Biochemist: The target is a response regulator transcription factor from Ktedonobacter, possibly just one domain of it: MQPEVAQEQKNRTASSPSTPALLDPLTTQEQRVLRLLAAGQTYVEMAQTLIVSRNTIKTQVSSIYRKLGVSRRAEAIALAQRLSLL

The starting nanobody, numbered sequentially rather than by an antibody scheme, is: EVKLVESGGGLVQPGGSLRLSCAASGSTFPFKLMGWYRQTPGKQRDLVADITSGGSTLYGDSVKGRFTISRDNTKNTVYLQMNSLKPEDTAVYYCYGALGAGSMYWGQGTQVTVSS

Structure prediction before any mutation:
């Protein structure tokens, strides 16, 4: 059996999709929060924009950081740009 | 002075299509984020779609597959193509944009009415 996979993998190292292969992907709400965070909104402003509590925003941002494996806003934005989430 | 001006709203029958436009004037830079929210009386504001300066799009669940957001950088304009319209899509549609550093701009809104 020729491993078509080996030859095809060589030829099919196609560009990674813009959607990252996270173990725990961002939910739609987390993606909304990430995009507003990257656009410079504060937690209070995001809460007003999305019509949720500030505590909800804090929870969403914490979840985003955990899923991205980062601990700071600048790291989250930089990684999200590399993964084409922004 | 930065302004967002919407156009393209109107009355349409269910199953029909509309194309909304939002032209940004007074800004020499592309917005980091541009998009559309909609407001139905008595309901919370609802995300329709947005698009980043890098071209990344996000859609609300109720419009995914029916609406398409796009940008034209030469005209500094964002578009929303709305297909397969339903009565539930009836709302005032507001364009919004973020330049950065907490600067959020909103248009005046355009009415979309889907009625048989």
């Amino acid at each position: 059996m020729q491993p078509e996979v080996a030859q095809e993998q060589k030829n099919r190292t196609a560009s990674s999709p813009s959607t990252p292969a996270l173990l725990d992907p961002l939910t739609t709400q987390e993606q909304r929060v990430l995009r507003l965070l990257a656009a410079g909104q504060t937690y209070v402003e995001m809460a007003q924009t999305l019509i949720v509590s500030r505590n909800t925003i804090k929870t969403q941002v914490s979840s985003i950081y955990r899923k991205l494996g980062v601990s700071r806003r600048a790291e989250a934005i930089a990684l999200a740009q590399r993964l084409s989430l922004l | 002075e930065v302004k967002l001006v919407e156009s393209g709203g109107g009355l349409v029958q269910p199953g029909g299509s509309l194309r909304l436009s939002c032209a940004a004037s007074g800004s020499t830079f592309p917005f980091k984020l541009m998009g559309w929210y909609r407001q139905t009386p008595g309901k919370q504001r609802d995300l329709v779609a947005d698009i980043t300066s890098g071209g990344s799009t996000l859609y609300g669940d109720s419009v995914k597959g029916r609406f398409t957001i796009s940008r034209d950088n030469t005209k500094n304009t964002v578009y929303l193509q709305m297909n397969s319209l339903k009565p539930e899509d009836t709302a005032v549609y507001y364009c919004y944009g973020a330049l950065g550093a907490g600067s959020m701009y909103w248009g005046q809104g355009t009415q979309v009415t889907v009625s048989s």

Structural biologist: Every structure and binding outcome here comes from prediction, not measurement.

Biochemist: What happens with Asp50 to Leu and Thr52 to Tyr, in the binder's CDR2?

Structural biologist: Computed binding goes down sharply. In the parent, Asp50 forms a salt bridge with target Arg35, and Thr52 rests against target Leu86. The variant has no reliable placement on the target. Leucine cannot pair with arginine's charge, and tyrosine may be too bulky, so either swap could be responsible.

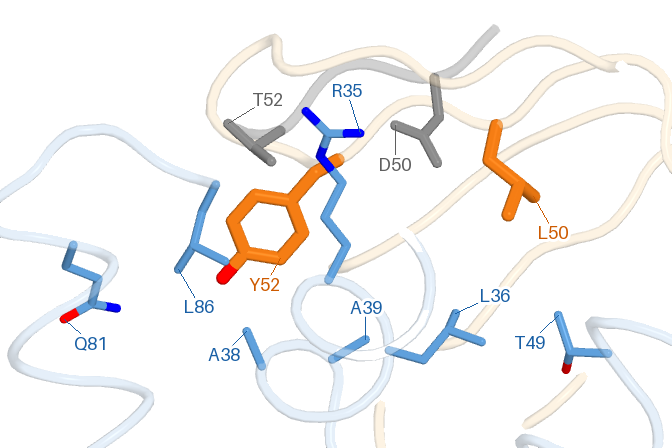
Asp50 to Leu and Thr52 to Tyr near target Arg35 and Leu86, with old side chains gray, new ones orange and target residues blue. Throughout, dashed lines are the polar contacts of just the one model drawn; only those that persist from model to model count as bonds in the text.

Biochemist: And Leu33 to Ile in CDR1, with Ser56 to Met in CDR2?

Structural biologist: Predicted binding is greatly reduced. Leu33 lies against target Arg35, while Ser56 hydrogen-bonds to that arginine and to the backbone of target Leu85. The new arrangement is uncertain, but methionine lacks serine's hydroxyl and may crowd the end of the target chain.

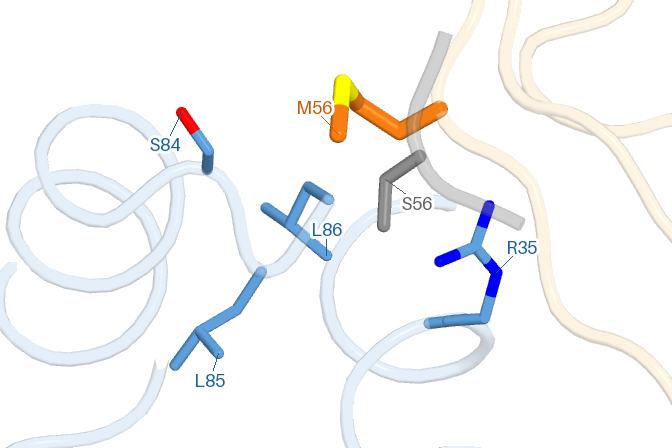
Ser56 to Met beside target Arg35, Ser84, Leu85 and Leu86.

Biochemist: How about Tyr59 to Ser in CDR2 and Gly102 to Met in CDR3?

Structural biologist: That is expected to hurt badly. Tyr59 only grazes target Thr28, whereas Gly102 bonds backbone to backbone with target Gly40. A side chain might obstruct that close approach, though no dependable complex emerges to show it.

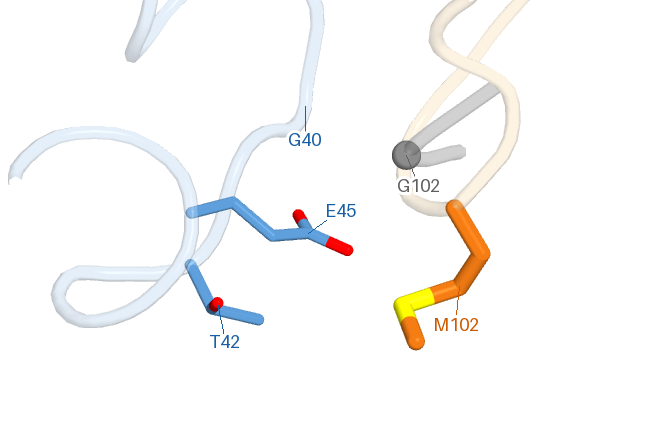
Gly102 to Met near target Gly40, Thr42 and Glu45.

Biochemist: Still on the starting design, what about Lys32 to Val in CDR1 and Ala101 to Gly in CDR3?

Structural biologist: Computed binding goes up a lot, and this becomes the parent. Both old residues only brush the target. Now Val32 packs against target Ala39, and Gly101 hydrogen-bonds to that alanine's backbone. The backbone bond of binder Gly102 moves from target Gly40 to Ala39, and binder Ser56 gains a bond to the backbone of target Ser84. Valine plausibly suits the small nonpolar surface, while glycine may let the loop settle closer, but their contributions cannot be separated.

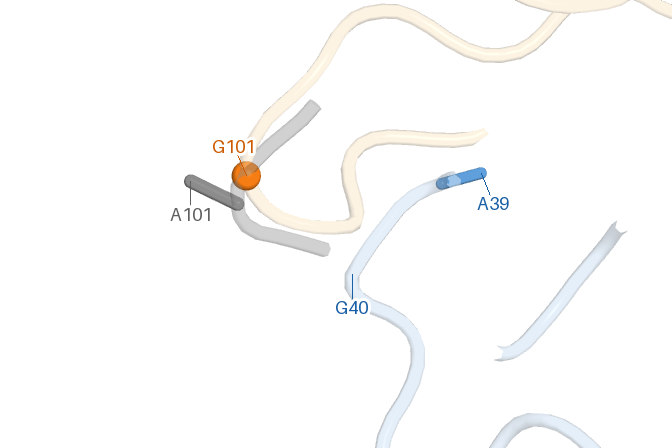
Ala101 to Gly beside target Ala39 and Gly40.

Biochemist: From that parent, what do Val32 to His and Ser56 to Trp do?

Structural biologist: They reduce predicted binding severely, leaving no trustworthy placement. Histidine is more polar than the valine facing target Ala39. Tryptophan may not fit where serine tucks in among target Arg35, Ser84, Leu85 and Leu86.

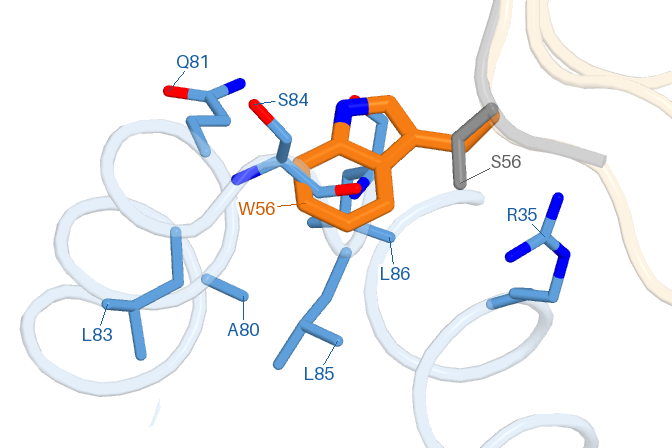
Ser56 to Trp overlaid on the parent's pose, near target Arg35 and Ser84 through Leu86.

Biochemist: What about Tyr59 to Asn, with Leu99 to Trp in CDR3?

Structural biologist: Predicted binding is reduced. Before and after, position 59 only skims target Thr28, and position 99 target Ala39. The binder's framework Arg45 loses a hydrogen bond to the backbone of target Thr49, but contacts at the swapped sites don't explain the drop.

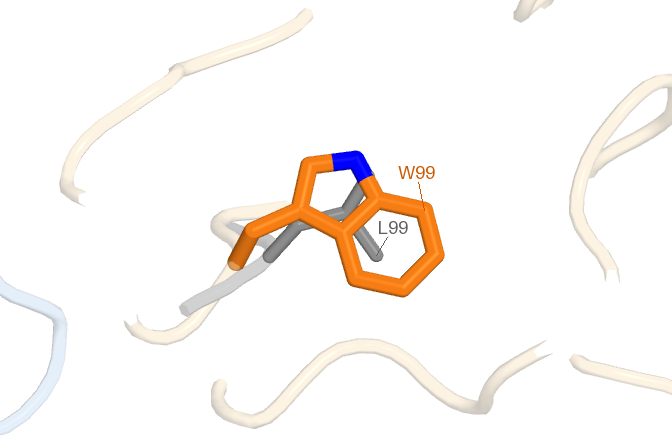
Leu99 to Trp, with no target residue close enough to draw.

Biochemist: And Leu33 to Glu, with Met104 to Trp in CDR3?

Structural biologist: Computed binding goes down steeply, and the nanobody sits differently. Position 33 leaves target Arg35 for Arg72. Where Met104 makes only glancing contact, Trp104 lies across a patch including target Leu37, Tyr43 and Met46, and bonds to the target backbone at Gly40 and Gln41. Extensive contact by one residue apparently doesn't compensate for leaving the parent's arrangement.

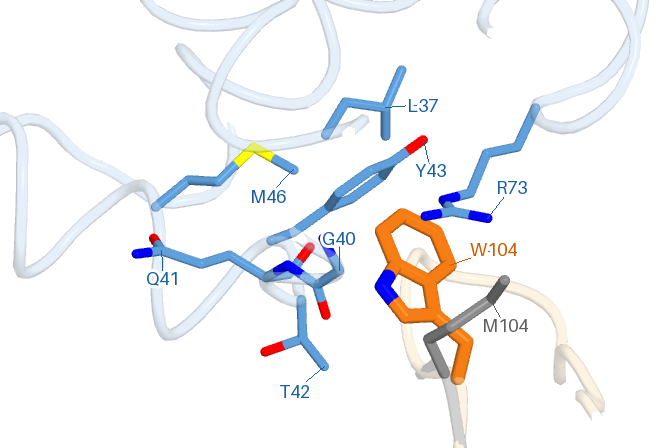
Met104 to Trp among target Leu37, Gln41, Tyr43 and Met46, with the parent overlaid on this design's pose.

Biochemist: How do Ser56 to Leu and, in CDR3, Ala98 to Leu fare?

Structural biologist: They are expected to hurt considerably, and the complex is poorly defined. Ala98 hardly reaches target Ala39. Leucine at 56 cannot make serine's side-chain hydrogen bonds and, like methionine and tryptophan, may be too large beside target Arg35.

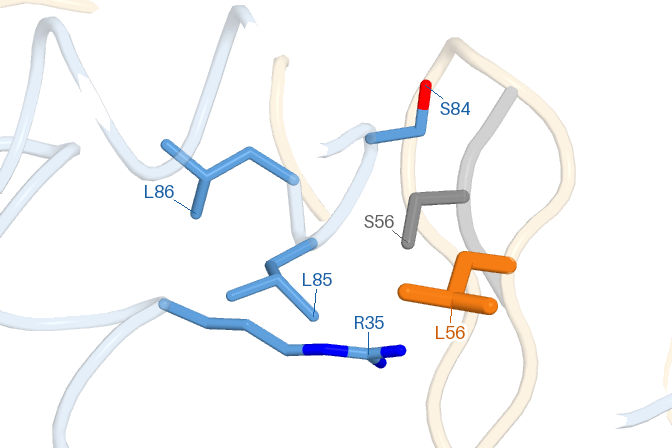
Ser56 to Leu near target Arg35, Leu85 and Leu86.

Biochemist: What of Gly102 to Asn and Met104 to Gln?

Structural biologist: Predicted binding is much reduced, with no clear docking position. In the parent, Gly102 bonds to the backbone of target Ala39, and Met104 lightly touches target Leu36, Gln41 and Thr49. Amides can hydrogen-bond too, but the loop may need glycine's backbone freedom more.

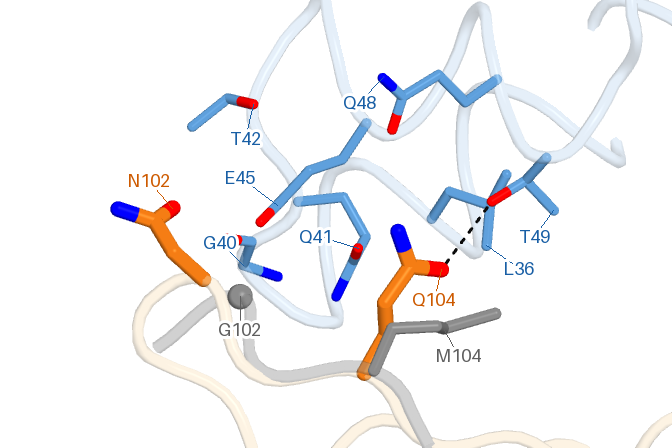
Gly102 to Asn and Met104 to Gln near target Leu36, Gly40, Gln41 and Thr49.

Biochemist: And Ile51 to Asp in CDR2, with Gly102 to Leu?

Structural biologist: Computed binding goes far down, and the new contacts are uncertain. Leucine may disturb the loop's bond to target Ala39. Binder Ile51 scarcely meets target Arg35, and this position usually faces the nanobody's core, where a charge would be costly.

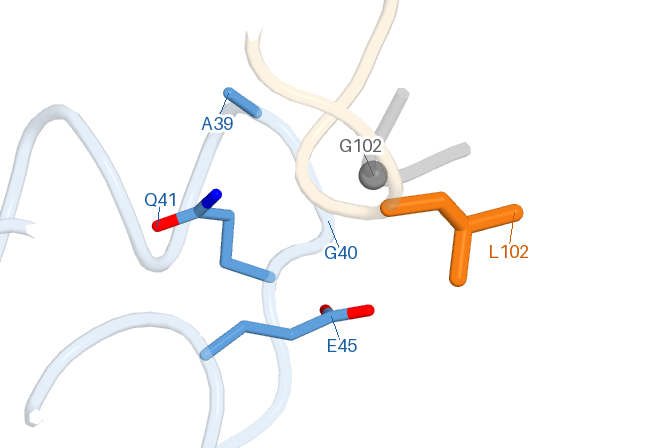
Gly102 to Leu overlaid on the parent's pose, near target Ala39, Gly40 and Gln41.

Biochemist: What happens with Leu99 to Ile and Gly102 to Asp?

Structural biologist: That design is expected to hurt binding. Position 99 loses its faint contact with target Ala39. Asp102 makes a backbone hydrogen bond to target Gln41 in place of glycine's bond to Ala39, which may be a poor trade.

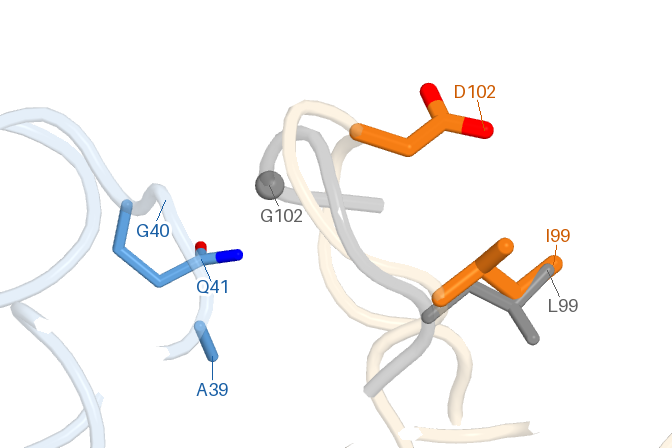
Leu99 to Ile and Gly102 to Asp beside target Ala39, Gly40 and Gln41.

Biochemist: How about Val32 to Lys, with Leu58 to Asn in CDR2?

Structural biologist: Predicted binding is heavily reduced, and no convincing complex forms. Lysine undoes the valine swap facing target Ala39. Leu58 lies against target Gln31, Arg32 and Arg35, whose side chains have nonpolar stems that asparagine would probably cover less well.

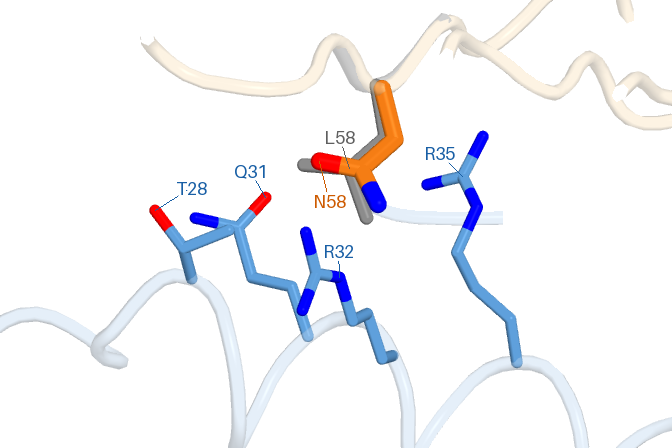
Leu58 to Asn overlaid on the parent's pose, near target Gln31, Arg32 and Arg35.

Biochemist: And Gly101 to Pro with Gly102 to Pro?

Structural biologist: Down goes computed binding, by a wide margin. Both glycines bond to the backbone of target Ala39. The variant's placement is unreliable, but proline restricts backbone angles and has no amide hydrogen to donate, so it probably disrupts that pairing.

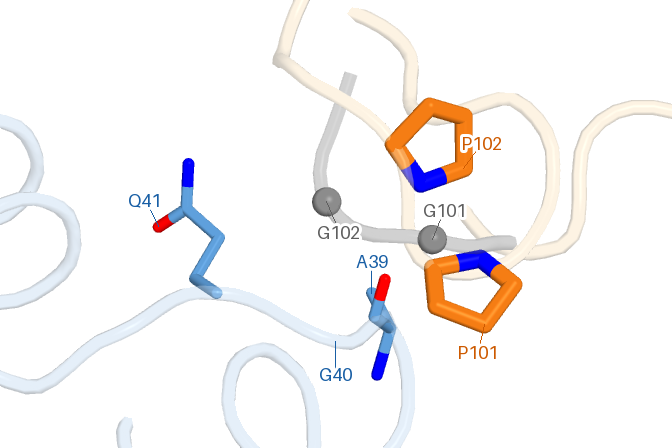
Gly101 to Pro and Gly102 to Pro overlaid on the parent's pose, near target Ala39 through Gln41.

Biochemist: What about Leu33 to Glu, this time with Thr57 to His in CDR2?

Structural biologist: Predicted binding is strongly reduced. The nanobody again shifts, with Glu33 forming a salt bridge to target Arg72, and position 57 loses its slight touch on target Arg35. Both shifted designs share Glu33, suggesting that an acid here favors another site over the nearby Arg35.

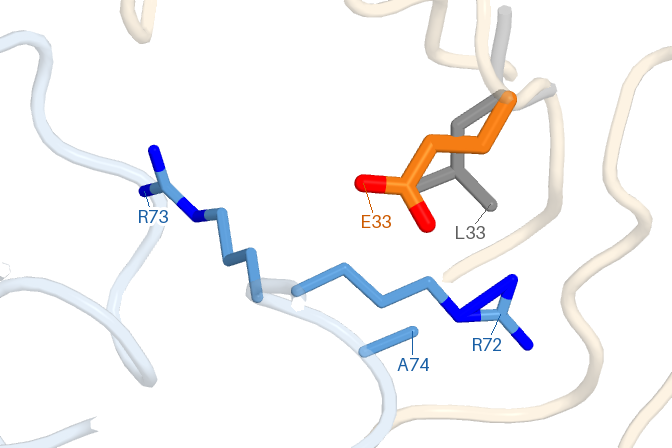
Leu33 to Glu near target Arg72, Arg73 and Ala74, with the parent overlaid on this design's pose.

Biochemist: What do Thr52 to Glu and Leu58 to His give?

Structural biologist: A large fall in computed binding, with no settled pose. Glutamate puts a charge where threonine meets the nonpolar target Leu86. Histidine may fit less well than leucine along target Gln31, Arg32 and Arg35.

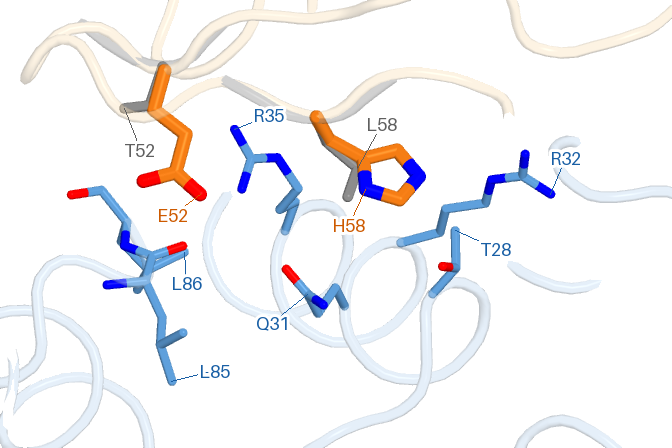
Thr52 to Glu and Leu58 to His overlaid on the parent's pose, near target Gln31, Arg32, Arg35 and Leu86.

Biochemist: And Val32 to Phe with Ile51 to Tyr?

Structural biologist: Predicted binding is essentially unchanged, so the parent stays. Phe32 reaches target Ala38 as well as Ala39, while Tyr51 still only grazes target Arg35. Binder Tyr37 gains packing against target Leu50, and binder Asp61 bonds to target Thr28, but binder Arg45 loses its bond to the backbone of target Gln48. These changes may offset one another.

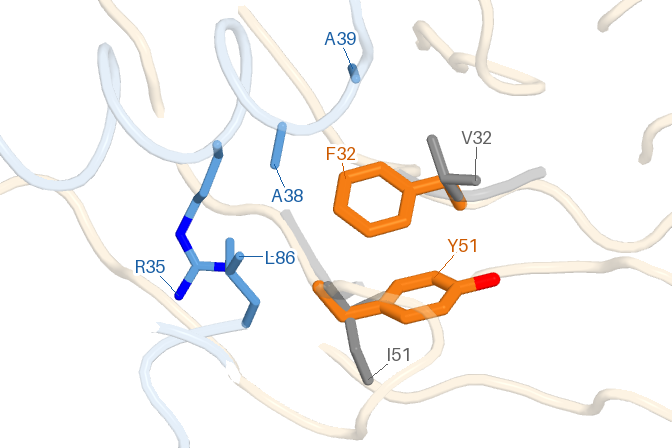
Val32 to Phe and Ile51 to Tyr near target Arg35, Ala38 and Ala39.

Biochemist: How about Leu33 to Phe and Ser56 to Ala?

Structural biologist: Predicted binding is improved, making this the parent. Phe33 keeps contact with target Arg35 and adds Leu36. Ala56 gives up serine's side-chain bonds but retains the backbone bond to target Arg35 and nestles against Leu85 and Leu86. Binder Val32, Thr52 and Leu58 gain packing against target Ala38, Arg35 and Thr28, respectively, while binder Arg45 lets go of target Gln48 and Ile51. The ring may cover the helix better, and smallness at 56 seems to matter more than the hydroxyl, though neither swap is tested alone.

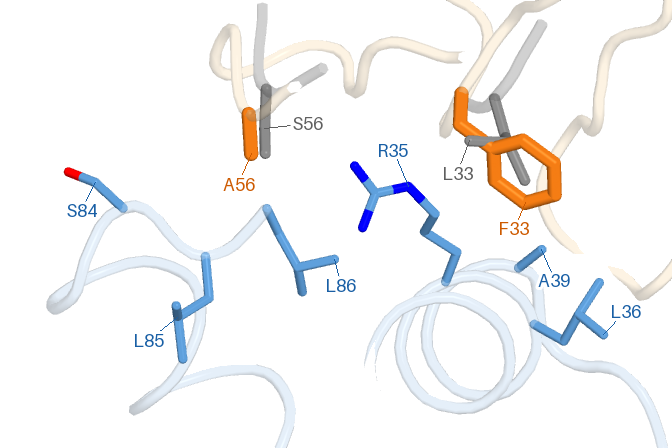
Leu33 to Phe and Ser56 to Ala near target Arg35, Leu36, Leu85 and Leu86.

Biochemist: From there, what about Phe33 to Tyr, with Gly100 to Asn in CDR3?

Structural biologist: Computed binding goes down drastically, and the placement becomes uncertain. Tyrosine adds a hydroxyl that may be awkward to bury against target Arg35 and Leu36. Gly100 only brushes target Ala39, but replacing it could reshape the loop.

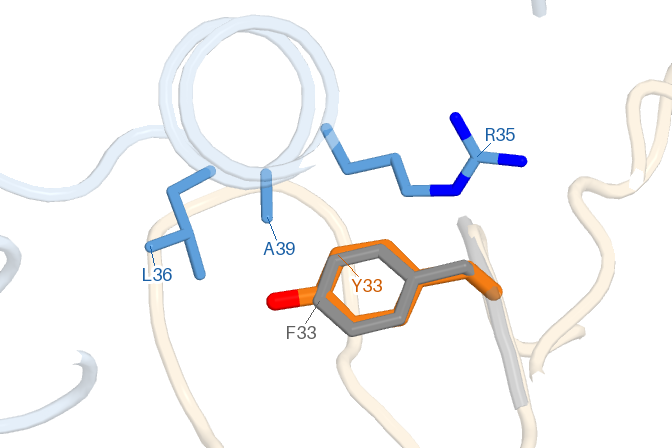
Phe33 to Tyr overlaid on the parent's pose, near target Arg35, Leu36 and Ala39.

Biochemist: Which design comes out best overall?

Structural biologist: The one carrying Lys32 to Val, Leu33 to Phe, Ser56 to Ala and Ala101 to Gly. Its predicted binding is greatly improved over the start, with moderate confidence in the modelled interface. Its sequence is: EVKLVESGGGLVQPGGSLRLSCAASGSTFPFVFMGWYRQTPGKQRDLVADITSGGATLYGDSVKGRFTISRDNTKNTVYLQMNSLKPEDTAVYYCYGALGGGSMYWGQGTQVTVSS

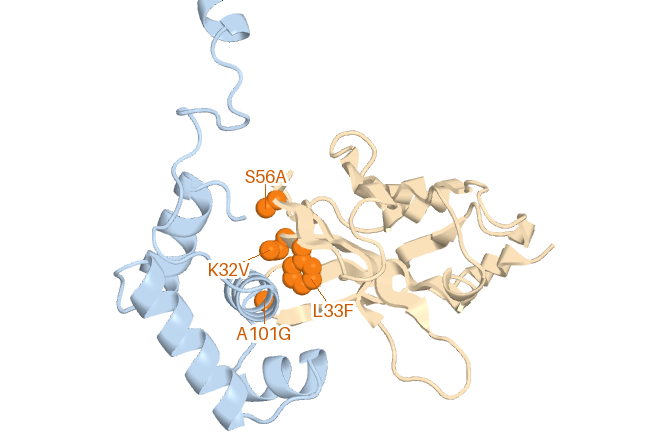
The whole final complex, with the target pale blue, the binder pale orange and side chains that differ from the start as orange spheres.

Biochemist: So what does this target want from a binder?

Structural biologist: The predictions favor surrounding target Arg35 with an acid at binder position 50 and uncharged packing from Phe33, Thr52 and Leu58. They favor a small residue at 56, beside target Leu85 and Leu86. Target Ala39 is best met by a nonpolar side chain at 32, valine or phenylalanine, and by backbone hydrogen bonds from glycines at 101 and 102.

They disfavor bulk at 56, glutamate at 33, polar replacements at 58 and every replacement tried for Gly102. Isoleucine and tyrosine at 33 also warrant caution. Since all swaps come in pairs, each single-position preference remains an inference.